The site on this Suppressor of fused-like domain-containing protein from Sphingomonadaceae posed a mixed chemical problem: a binder had to cover a largely hydrophobic patch of strands while accommodating the acidic side chains, histidines and prolines of the surrounding loops. All structures and shifts in binding were computed, and none was confirmed by measurement.

Target sequence: MSELPTDFDVVVFPHHGERDIWTYATVGMAQPGDDAPIELHLFSPDRSDAIVEILYAVVHYHRTGTRLGLGDSVNFGRPWLSGATCDHGLISLPYLDGPELEIGTIGINTVHFYWLVPITAAEKAYKARHGLEALETRFEEGGLDYCNPARPSMV

Starting minibinder, 80 residues: SKFTDREINFLLAFLQYQKVLISEATVPGYEEHKEYYLERLEELMEEVASGESELSFEEVRELAEEIYDEAFEVYERYAQ

The predicted pose of the binder on its target:
């Protein structure tokens, strides 16, 4: 997985007011010439290299495999963390609880900053059958615990 | 220093995350401090977007981290 640009990194920010919540964010996933440049972020109470590795793997897939965008899901083939119920990631708008990192209207213009949200295989299948909006409605109605990849499935 | 397009993308994304996270820091008495730190980040973003700076890539990244750390150190004084 070493085909990432040398300038790419995953940075980790402590969340203000909640020192136990970390924001993991890609920098350099978006590259010059991309049709739809994106960066990804996620939130976790855990300070863990395993979470960093997930973002590296997703970006590697994005750059070398299938380009990812809003509403896509990624099958990790393994849990987010040991024992977690979630084993997929959903690229989503940040309409759920937590800091809003949706749009970077910055000097490179239209870079979208999306969440990588832990989801289960059942939730991925539900999205495939019913669409992203239907899944997001389930998340809103159930109060998605987006920081917890060990959460129960909401479908 | 002249930044490559990749370096510009990196630094702007980095600064954007910091800006958003600081902008969401809300507590009585902090707002004037928040505006100061956001202004510093915006100035740095403009400098990076121009493609040139007196600072190197590493120096910009270090400065951004210092601004972020200071912003939240000050925030914590008011969030008690």
């Amino acid at each position: 997985m070493s085909e990432l640009p040398t300038d790419f990194d995953v940075v980790v920010f402590p969340h203000h007011g909640e020192r136990d919540i970390w924001t993991y964010a890609t920098v350099g996933m978006a590259q010059p010439g991309d049709d739809a440049p994106i960066e990804l972020h996620l939130f976790s109470p855990d300070r863990s290299d395993a979470i960093v590795e997930i973002l590296y793997a997703v970006v590697h897939y994005h750059r070398t495999g299938t380009r990812l965008g809003l509403g896509d899901s990624v099958n990790f083939g393994r849990p987010w963390l040991s024992g977690a119920t979630c084993d997929h990631g959903l690229i989503s708008l940040p309409y759920l609880d937590g800091p809003e990192l949706e749009i970077g209207t910055i000097g490179i213009n239209t870079v979208h900053f999306y969440w990588l949200v832990p989801i289960t295989a059942a939730e991925k299948a539900y999205k495939a059958r019913h669409g992203l909006e239907a899944l997001e409605t389930r998340f809103e109605e159930g109060g998605l615990d987006y920081c917890n990849p060990a959460r129960p499935s909401m479908v | 220093s002249k930044f490559t397009d990749r370096e510009i993308n990196f630094l702007l994304a980095f600064l954007q995350y910091q800006k958003v996270l600081i902008s969401e820091a809300t507590v009585p008495g902090y707002e004037e401090h928040k505006e100061y730190y956001l202004e510093r980040l915006e100035e740095l973003m403009e400098e990076v977007a121009s493609g040139e700076s007196e600072l190197s890539f590493e120096e910009v990244r270090e400065l951004a981290e210092e601004i972020y750390d200071e912003a939240f150190e000050v925030y914590e004084r008011y969030a008690q």

The binder's helix 1 lay across the strands, with helix 3 alongside. Residues below belong to the binder unless marked as the target's, and the parent sequence means the best design at that point.

## Variant 1

Changing Leu21 to Ser, Ala25 to Asn and Glu76 to Tyr gave a loss in predicted affinity. Ser21, on helix 1, traded packing against target Phe13 for a hydrogen bond to the backbone of target His16. Asn25, in a loop, also met that histidine, and Tyr76 on helix 3 bonded to the backbone of target Gly17 and Arg19. However, Phe14 and Gln18 also left target Phe13, so the new bonds may not have repaid uncovering that ring.

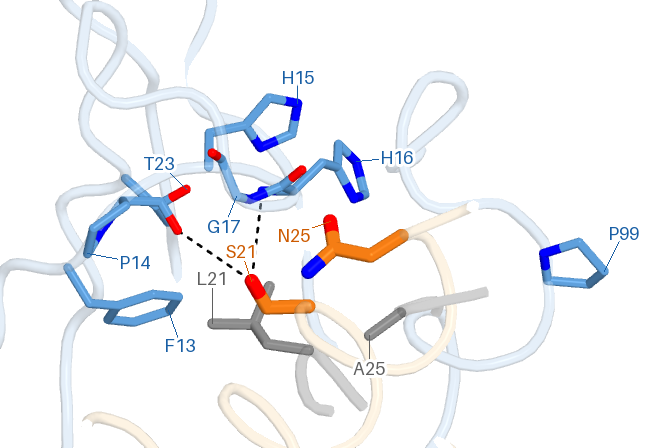
Leu21 to Ser and Ala25 to Asn near target Phe13 and His16, with old side chains gray, new ones orange and target residues blue. Each close-up shows one of several predicted models, with close polar atoms joined by dashes; only those that persist from model to model count as bonds in the text.

## Variant 2

Tyr17 to Leu was, in short, predicted to be far worse. From the middle of helix 1, the tyrosine had contacted target Phe13, Ala25, Val27, His41, Leu101 and Phe113 and hydrogen-bonded to the backbone of target Thr26 and Leu40. With leucine, which is shorter and has no hydroxyl, the binder could not be placed reliably, suggesting a lost anchor.

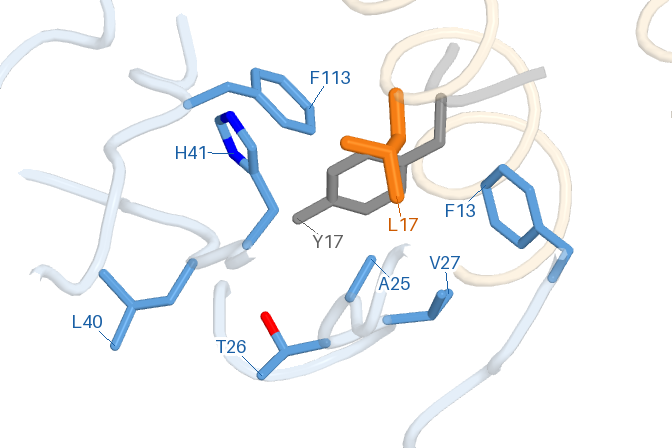
Tyr17 to Leu among target Phe13, Thr26, Leu40 and Phe113.

## Variant 3

For Leu12 to Met, Tyr17 to Leu and Glu76 to Asp, the computed verdict was strongly unfavorable. Leu12 had rested against target Ile106, while Glu76 had no lasting partner. Again no dependable complex emerged, which losing Tyr17 could explain by itself.

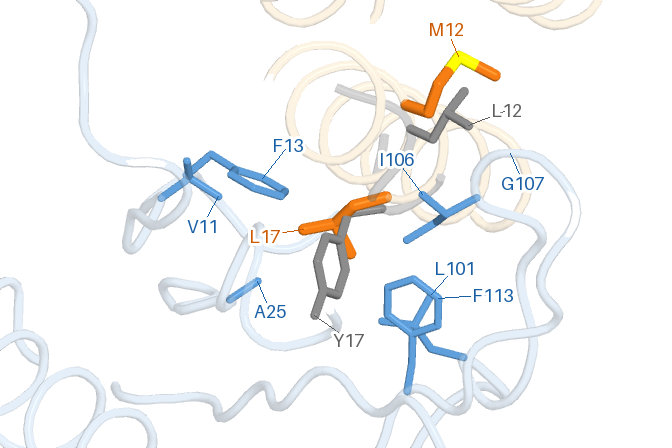
Tyr17 to Leu and Leu12 to Met near target Phe13, Ile106 and Phe113.

## Variant 4

Glu7 to Asp, Glu24 to Leu and Ala49 to Ser lowered predicted affinity. Shortening residue 7 withdrew a negative charge from beside target Asp7, and residue 49 on helix 2 stayed out of contact. Leu24 met target Asp97 but gave up target Pro99 and a hydrogen bond to the backbone of target Glu100. That may have contributed, along with contacts lost by Asp5, Arg6 and Ala13.

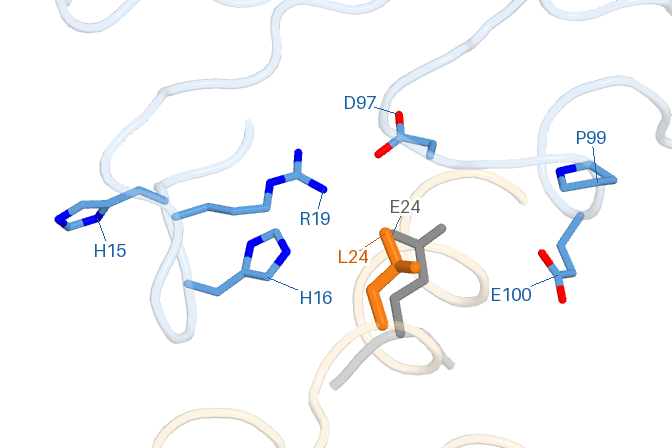
Glu24 to Leu near target Asp97, Pro99 and Glu100.

## Variant 5

In a word, the prediction for Asn9 to Met, Gln16 to Ile and Leu21 to Gln was better. Asn9 had touched only target Pro32, whereas the longer, nonpolar methionine also reached target Ala30, Gln31 and Ile106. Ile16 and Gln21 kept their predecessors' partners, target Phe113 and Phe13 respectively. The broader packing of Met9 was a plausible cause, though it was never isolated. All three changes entered the parent sequence.

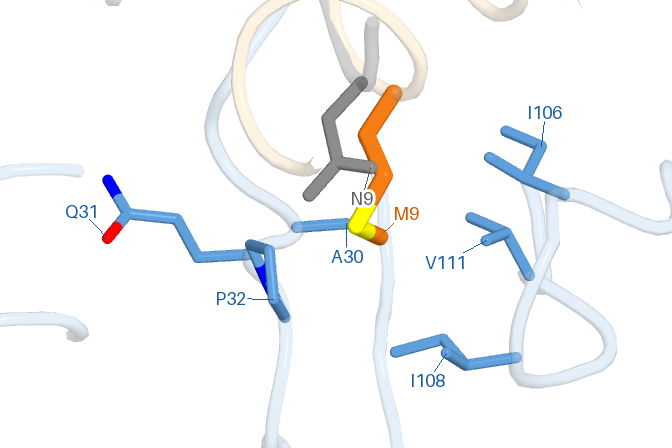
Asn9 to Met beside target Ala30, Gln31, Pro32 and Ile106.

## Variant 6

The modelled verdict on Asp5 to Phe, Gln21 to Leu, Glu24 to Asn and Phe57 to Trp was strongly unfavorable. Residues 5 and 21 stayed against target Pro32 and Phe13, Asn24 hydrogen-bonded to target Asp97, and Trp57 on helix 3 met target Pro5. These contacts did not explain the drop.

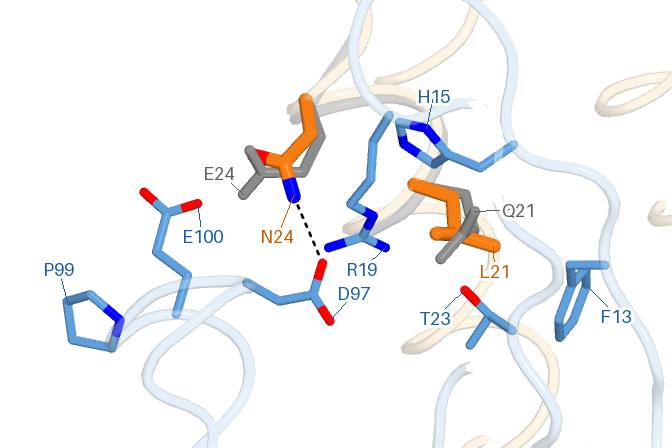
Gln21 to Leu and Glu24 to Asn near target Phe13 and Asp97.

## Variant 7

Arg6 to Tyr, Tyr17 to Phe, Phe57 to Met and Glu76 to Ala brought a large loss in predicted affinity, with no trustworthy placement. Phenylalanine kept the ring at position 17 but lacked the hydroxyl to bond with the backbone of target Leu40. Replacing Arg6 also removed a salt bridge to target Asp7, so the hydroxyl could not be singled out. Residues 57 and 76 had only grazed the target.

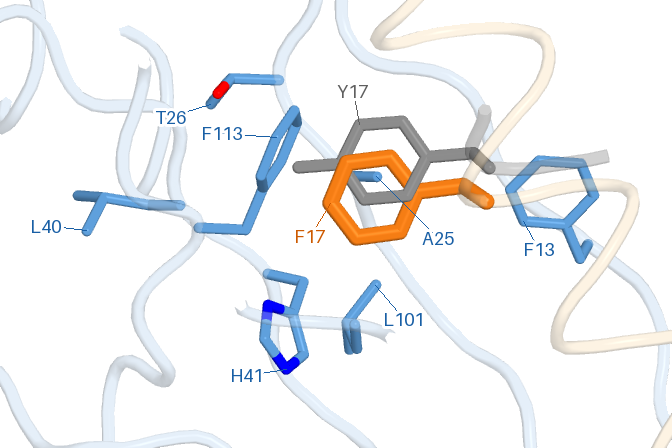
Tyr17 to Phe among target Phe13, Leu40, His41 and Phe113.

## Variant 8

Phe10 to Asn was, simply put, predicted to be far better. The phenyl ring on helix 1 had lain against target Thr6, Asp7, Phe8, Asp9 and Val27. Asparagine stayed against target Asp7 and Val27 and added a hydrogen bond to the former's backbone. A small amide probably suited this acidic edge better than a bulky hydrophobic ring. The change joined the parent sequence.

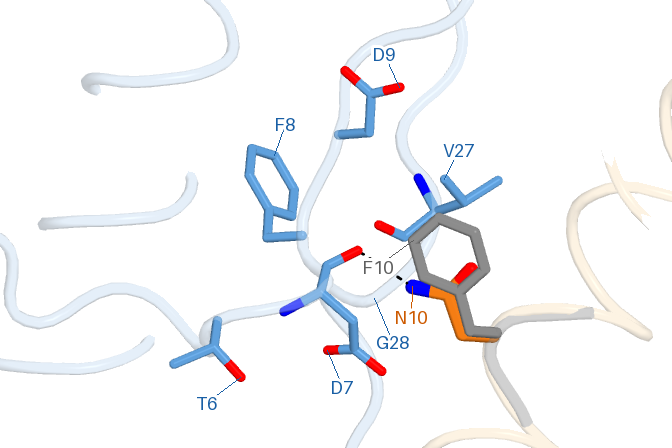
Phe10 to Asn beside target Asp7, Asp9 and Val27.

## Variant 9

For Tyr17 to Leu, Ser23 to Arg and Glu24 to Gly, the predicted binding verdict was unfavorable. Leu17 still reached target Phe13, Ala25 and Phe113, but missed target His41, Leu101 and the backbone of Leu40, apparently filling only part of the tyrosine's site. Arg23 and Gly24 merely brushed the target.

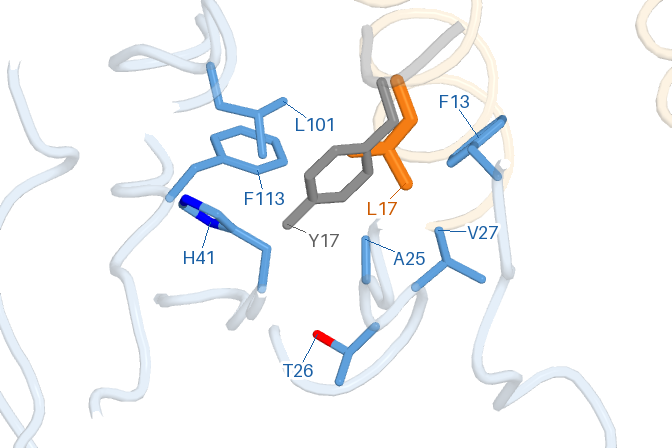
Tyr17 to Leu among target Phe13, Ala25, His41 and Leu101.

## Variant 10

Arg6 to Asp, Glu7 to Gln, Val20 to Ala and Ser23 to Arg, all on helix 1, gave a gain in predicted affinity. Asp6 kept target Pro32 but lost arginine's salt bridge to target Asp7, against which Phe57 now settled. Ala20 kept target Leu101 and left target Asp97, while Arg23 found no steady partner. Neutral Gln7 may have eased repulsion near target Asp7, but the contacts offered no clear explanation. All four changes passed into the parent sequence.

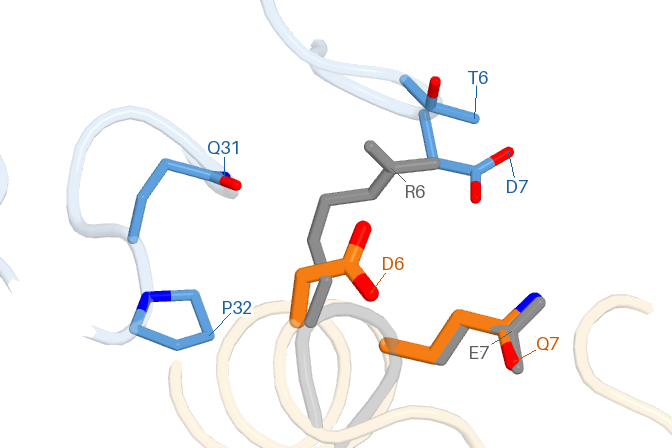
Arg6 to Asp and Glu7 to Gln near target Asp7 and Pro32.

## Variant 11

In a word, the prediction for Ala20 to Met was neutral. The longer side chain exchanged target Leu101 for target Pro99, and gains and losses elsewhere along helix 1 seemed to cancel. The parent sequence kept alanine.

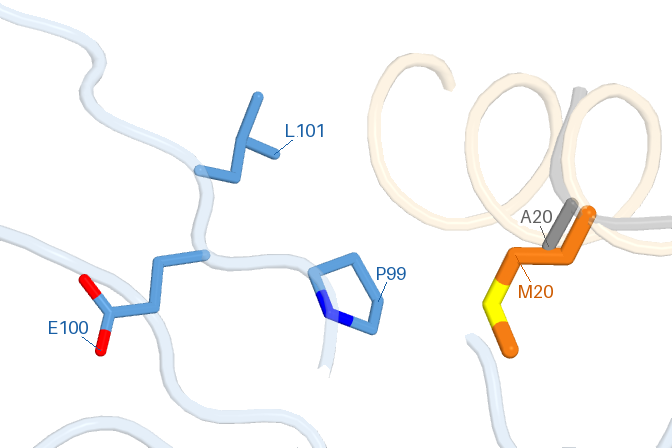
Ala20 to Met beside target Pro99, Glu100 and Leu101.

## Variant 12

The computed verdict on Asp6 to Gln, Gln7 to Tyr, Gln21 to Leu and Tyr75 to Leu was strongly unfavorable. Asp6 had touched target Pro32, Gln7 had skimmed target Asp7, Gln21 had met target Phe13, and Tyr75 on helix 3 had covered target His16 and Gly17. The variant's binding geometry was too uncertain to show which change mattered.

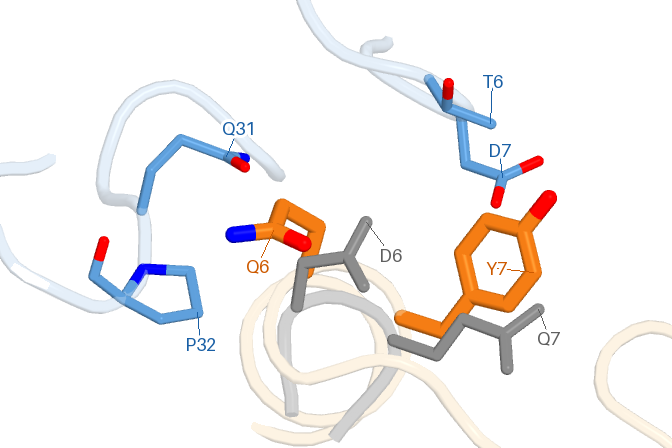
Asp6 to Gln and Gln7 to Tyr, overlaid on the parent's pose near target Asp7 and Pro32.

## Variant 13

Ile8 to Leu, Asn10 to Gly, Phe14 to Asp and Tyr68 to Lys cut predicted affinity sharply. The binder shifted, with Leu8 out of steady contact. Gly10 lost the hydrogen bonds to the backbone of target Asp7 and Val27, and Asp14 left target Val11 and Val27 for target His16. On helix 3, Lys68 traded target Phe13 and His16 for a salt bridge to target Glu18. Putting charges where aromatic rings had covered hydrophobic strands probably contributed.

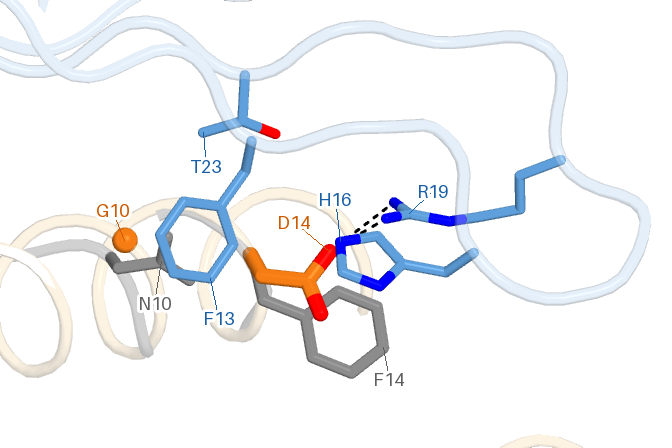
Asn10 to Gly and Phe14 to Asp near target Phe13 and His16, with the parent overlaid on the variant's pose.

## Variant 14

Gln21 to Phe was, on balance, predicted to be neutral. The ring kept target Phe13 and added target Thr23, and Phe14 regained target Phe13. Extra packing here apparently offered little, and the parent sequence retained glutamine.

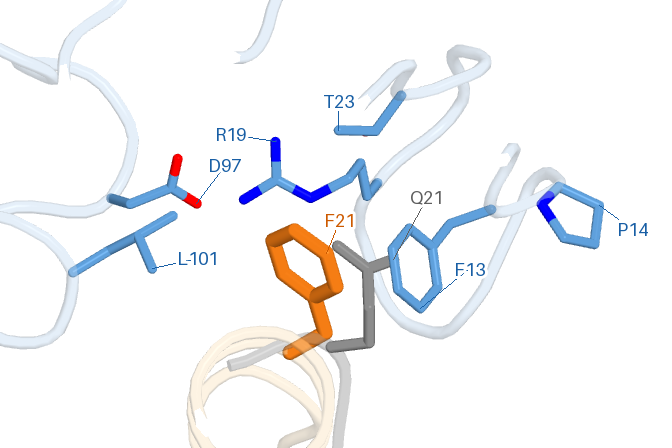
Gln21 to Phe beside target Phe13 and Thr23.

## Variant 15

For Asp5 to Val, Ile8 to Lys and Asn10 to Arg, the modelled verdict was unfavorable. Contacts at positions 5 and 8 were unchanged. Arg10 bonded to the backbone of target Thr6 instead of target Asp7 and Val27, and Ala13, Tyr17 and Phe57 lost some packing. Arginine may have been too long for this spot, despite its complementary charge.

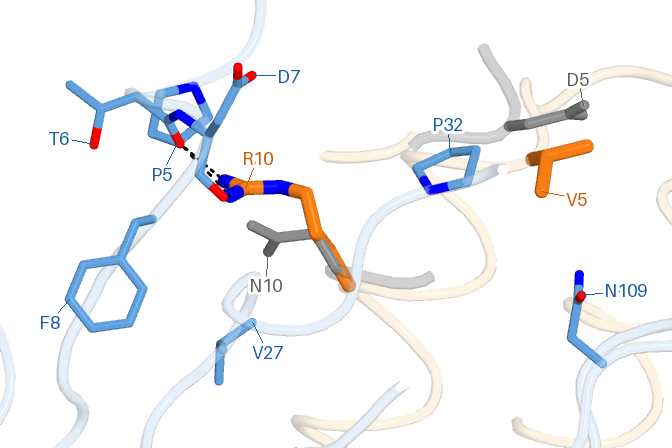
Asn10 to Arg and Asp5 to Val near target Thr6, Asp7, Val27 and Pro32.

## Variant 16

Asp5 to Ala, Gln21 to Leu, Glu24 to Met and Phe57 to Tyr produced a large loss in predicted affinity. Glu24 had formed a salt bridge with target Arg19 and bonded to the backbone of target Glu100, whereas nonpolar Met24 lay against target His15. The binder shifted: Leu21 kept target Phe13, but Ala5 scarcely reached target Pro32 and Tyr57 left target Asp7. Loosening both ends of helix 1 may have been responsible.

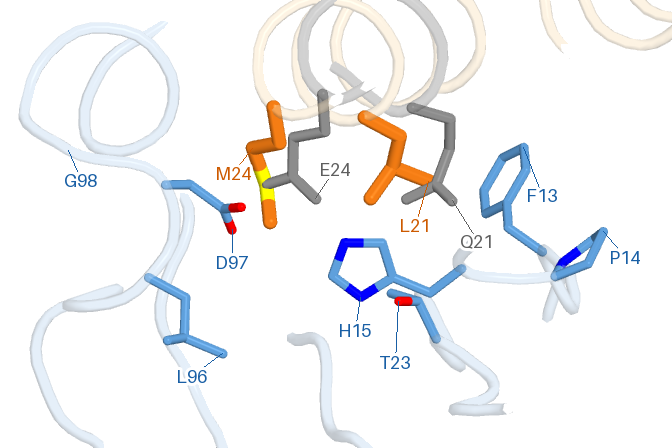
Glu24 to Met and Gln21 to Leu near target Phe13 and His15.

## What the target asked of a binder

Variant 10 was the best overall and was predicted to bind far better than the start. It carried Arg6 to Asp, Glu7 to Gln, Asn9 to Met, Phe10 to Asn, Gln16 to Ile, Val20 to Ala, Leu21 to Gln and Ser23 to Arg.

Final sequence: SKFTDDQIMNLLAFLIYQKAQIREATVPGYEEHKEYYLERLEELMEEVASGESELSFEEVRELAEEIYDEAFEVYERYAQ

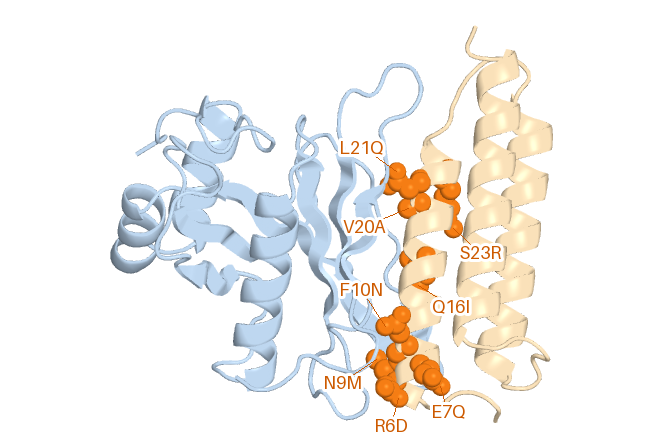
The final complex, with the target pale blue, the binder pale orange and side chains that differ from the start as orange spheres.

The predictions most clearly favored tyrosine at position 17, packed among the target's strands and bonded to their backbone, and a small amide at position 10, by the acidic edge. Single changes supported both. Combined changes suggested a preference for nonpolar side chains at position 9 by target Pro32 and Ile106, at 14 over target Val11 and Val27, and at 16 against target Phe113. They also favored keeping Glu24 for polar contacts with the target's loops, and the aromatic Tyr68 and Tyr75 near target His16.

Added bulk at position 20 or 21 brought no predicted benefit. The predictions argued against replacing Tyr17 or placing a bulky ring at 10. Less certainly, because other changes came with them, they also disfavored glycine or arginine at 10, charges at 14 and 68, restoring leucine at 21 and removing the acid at 24.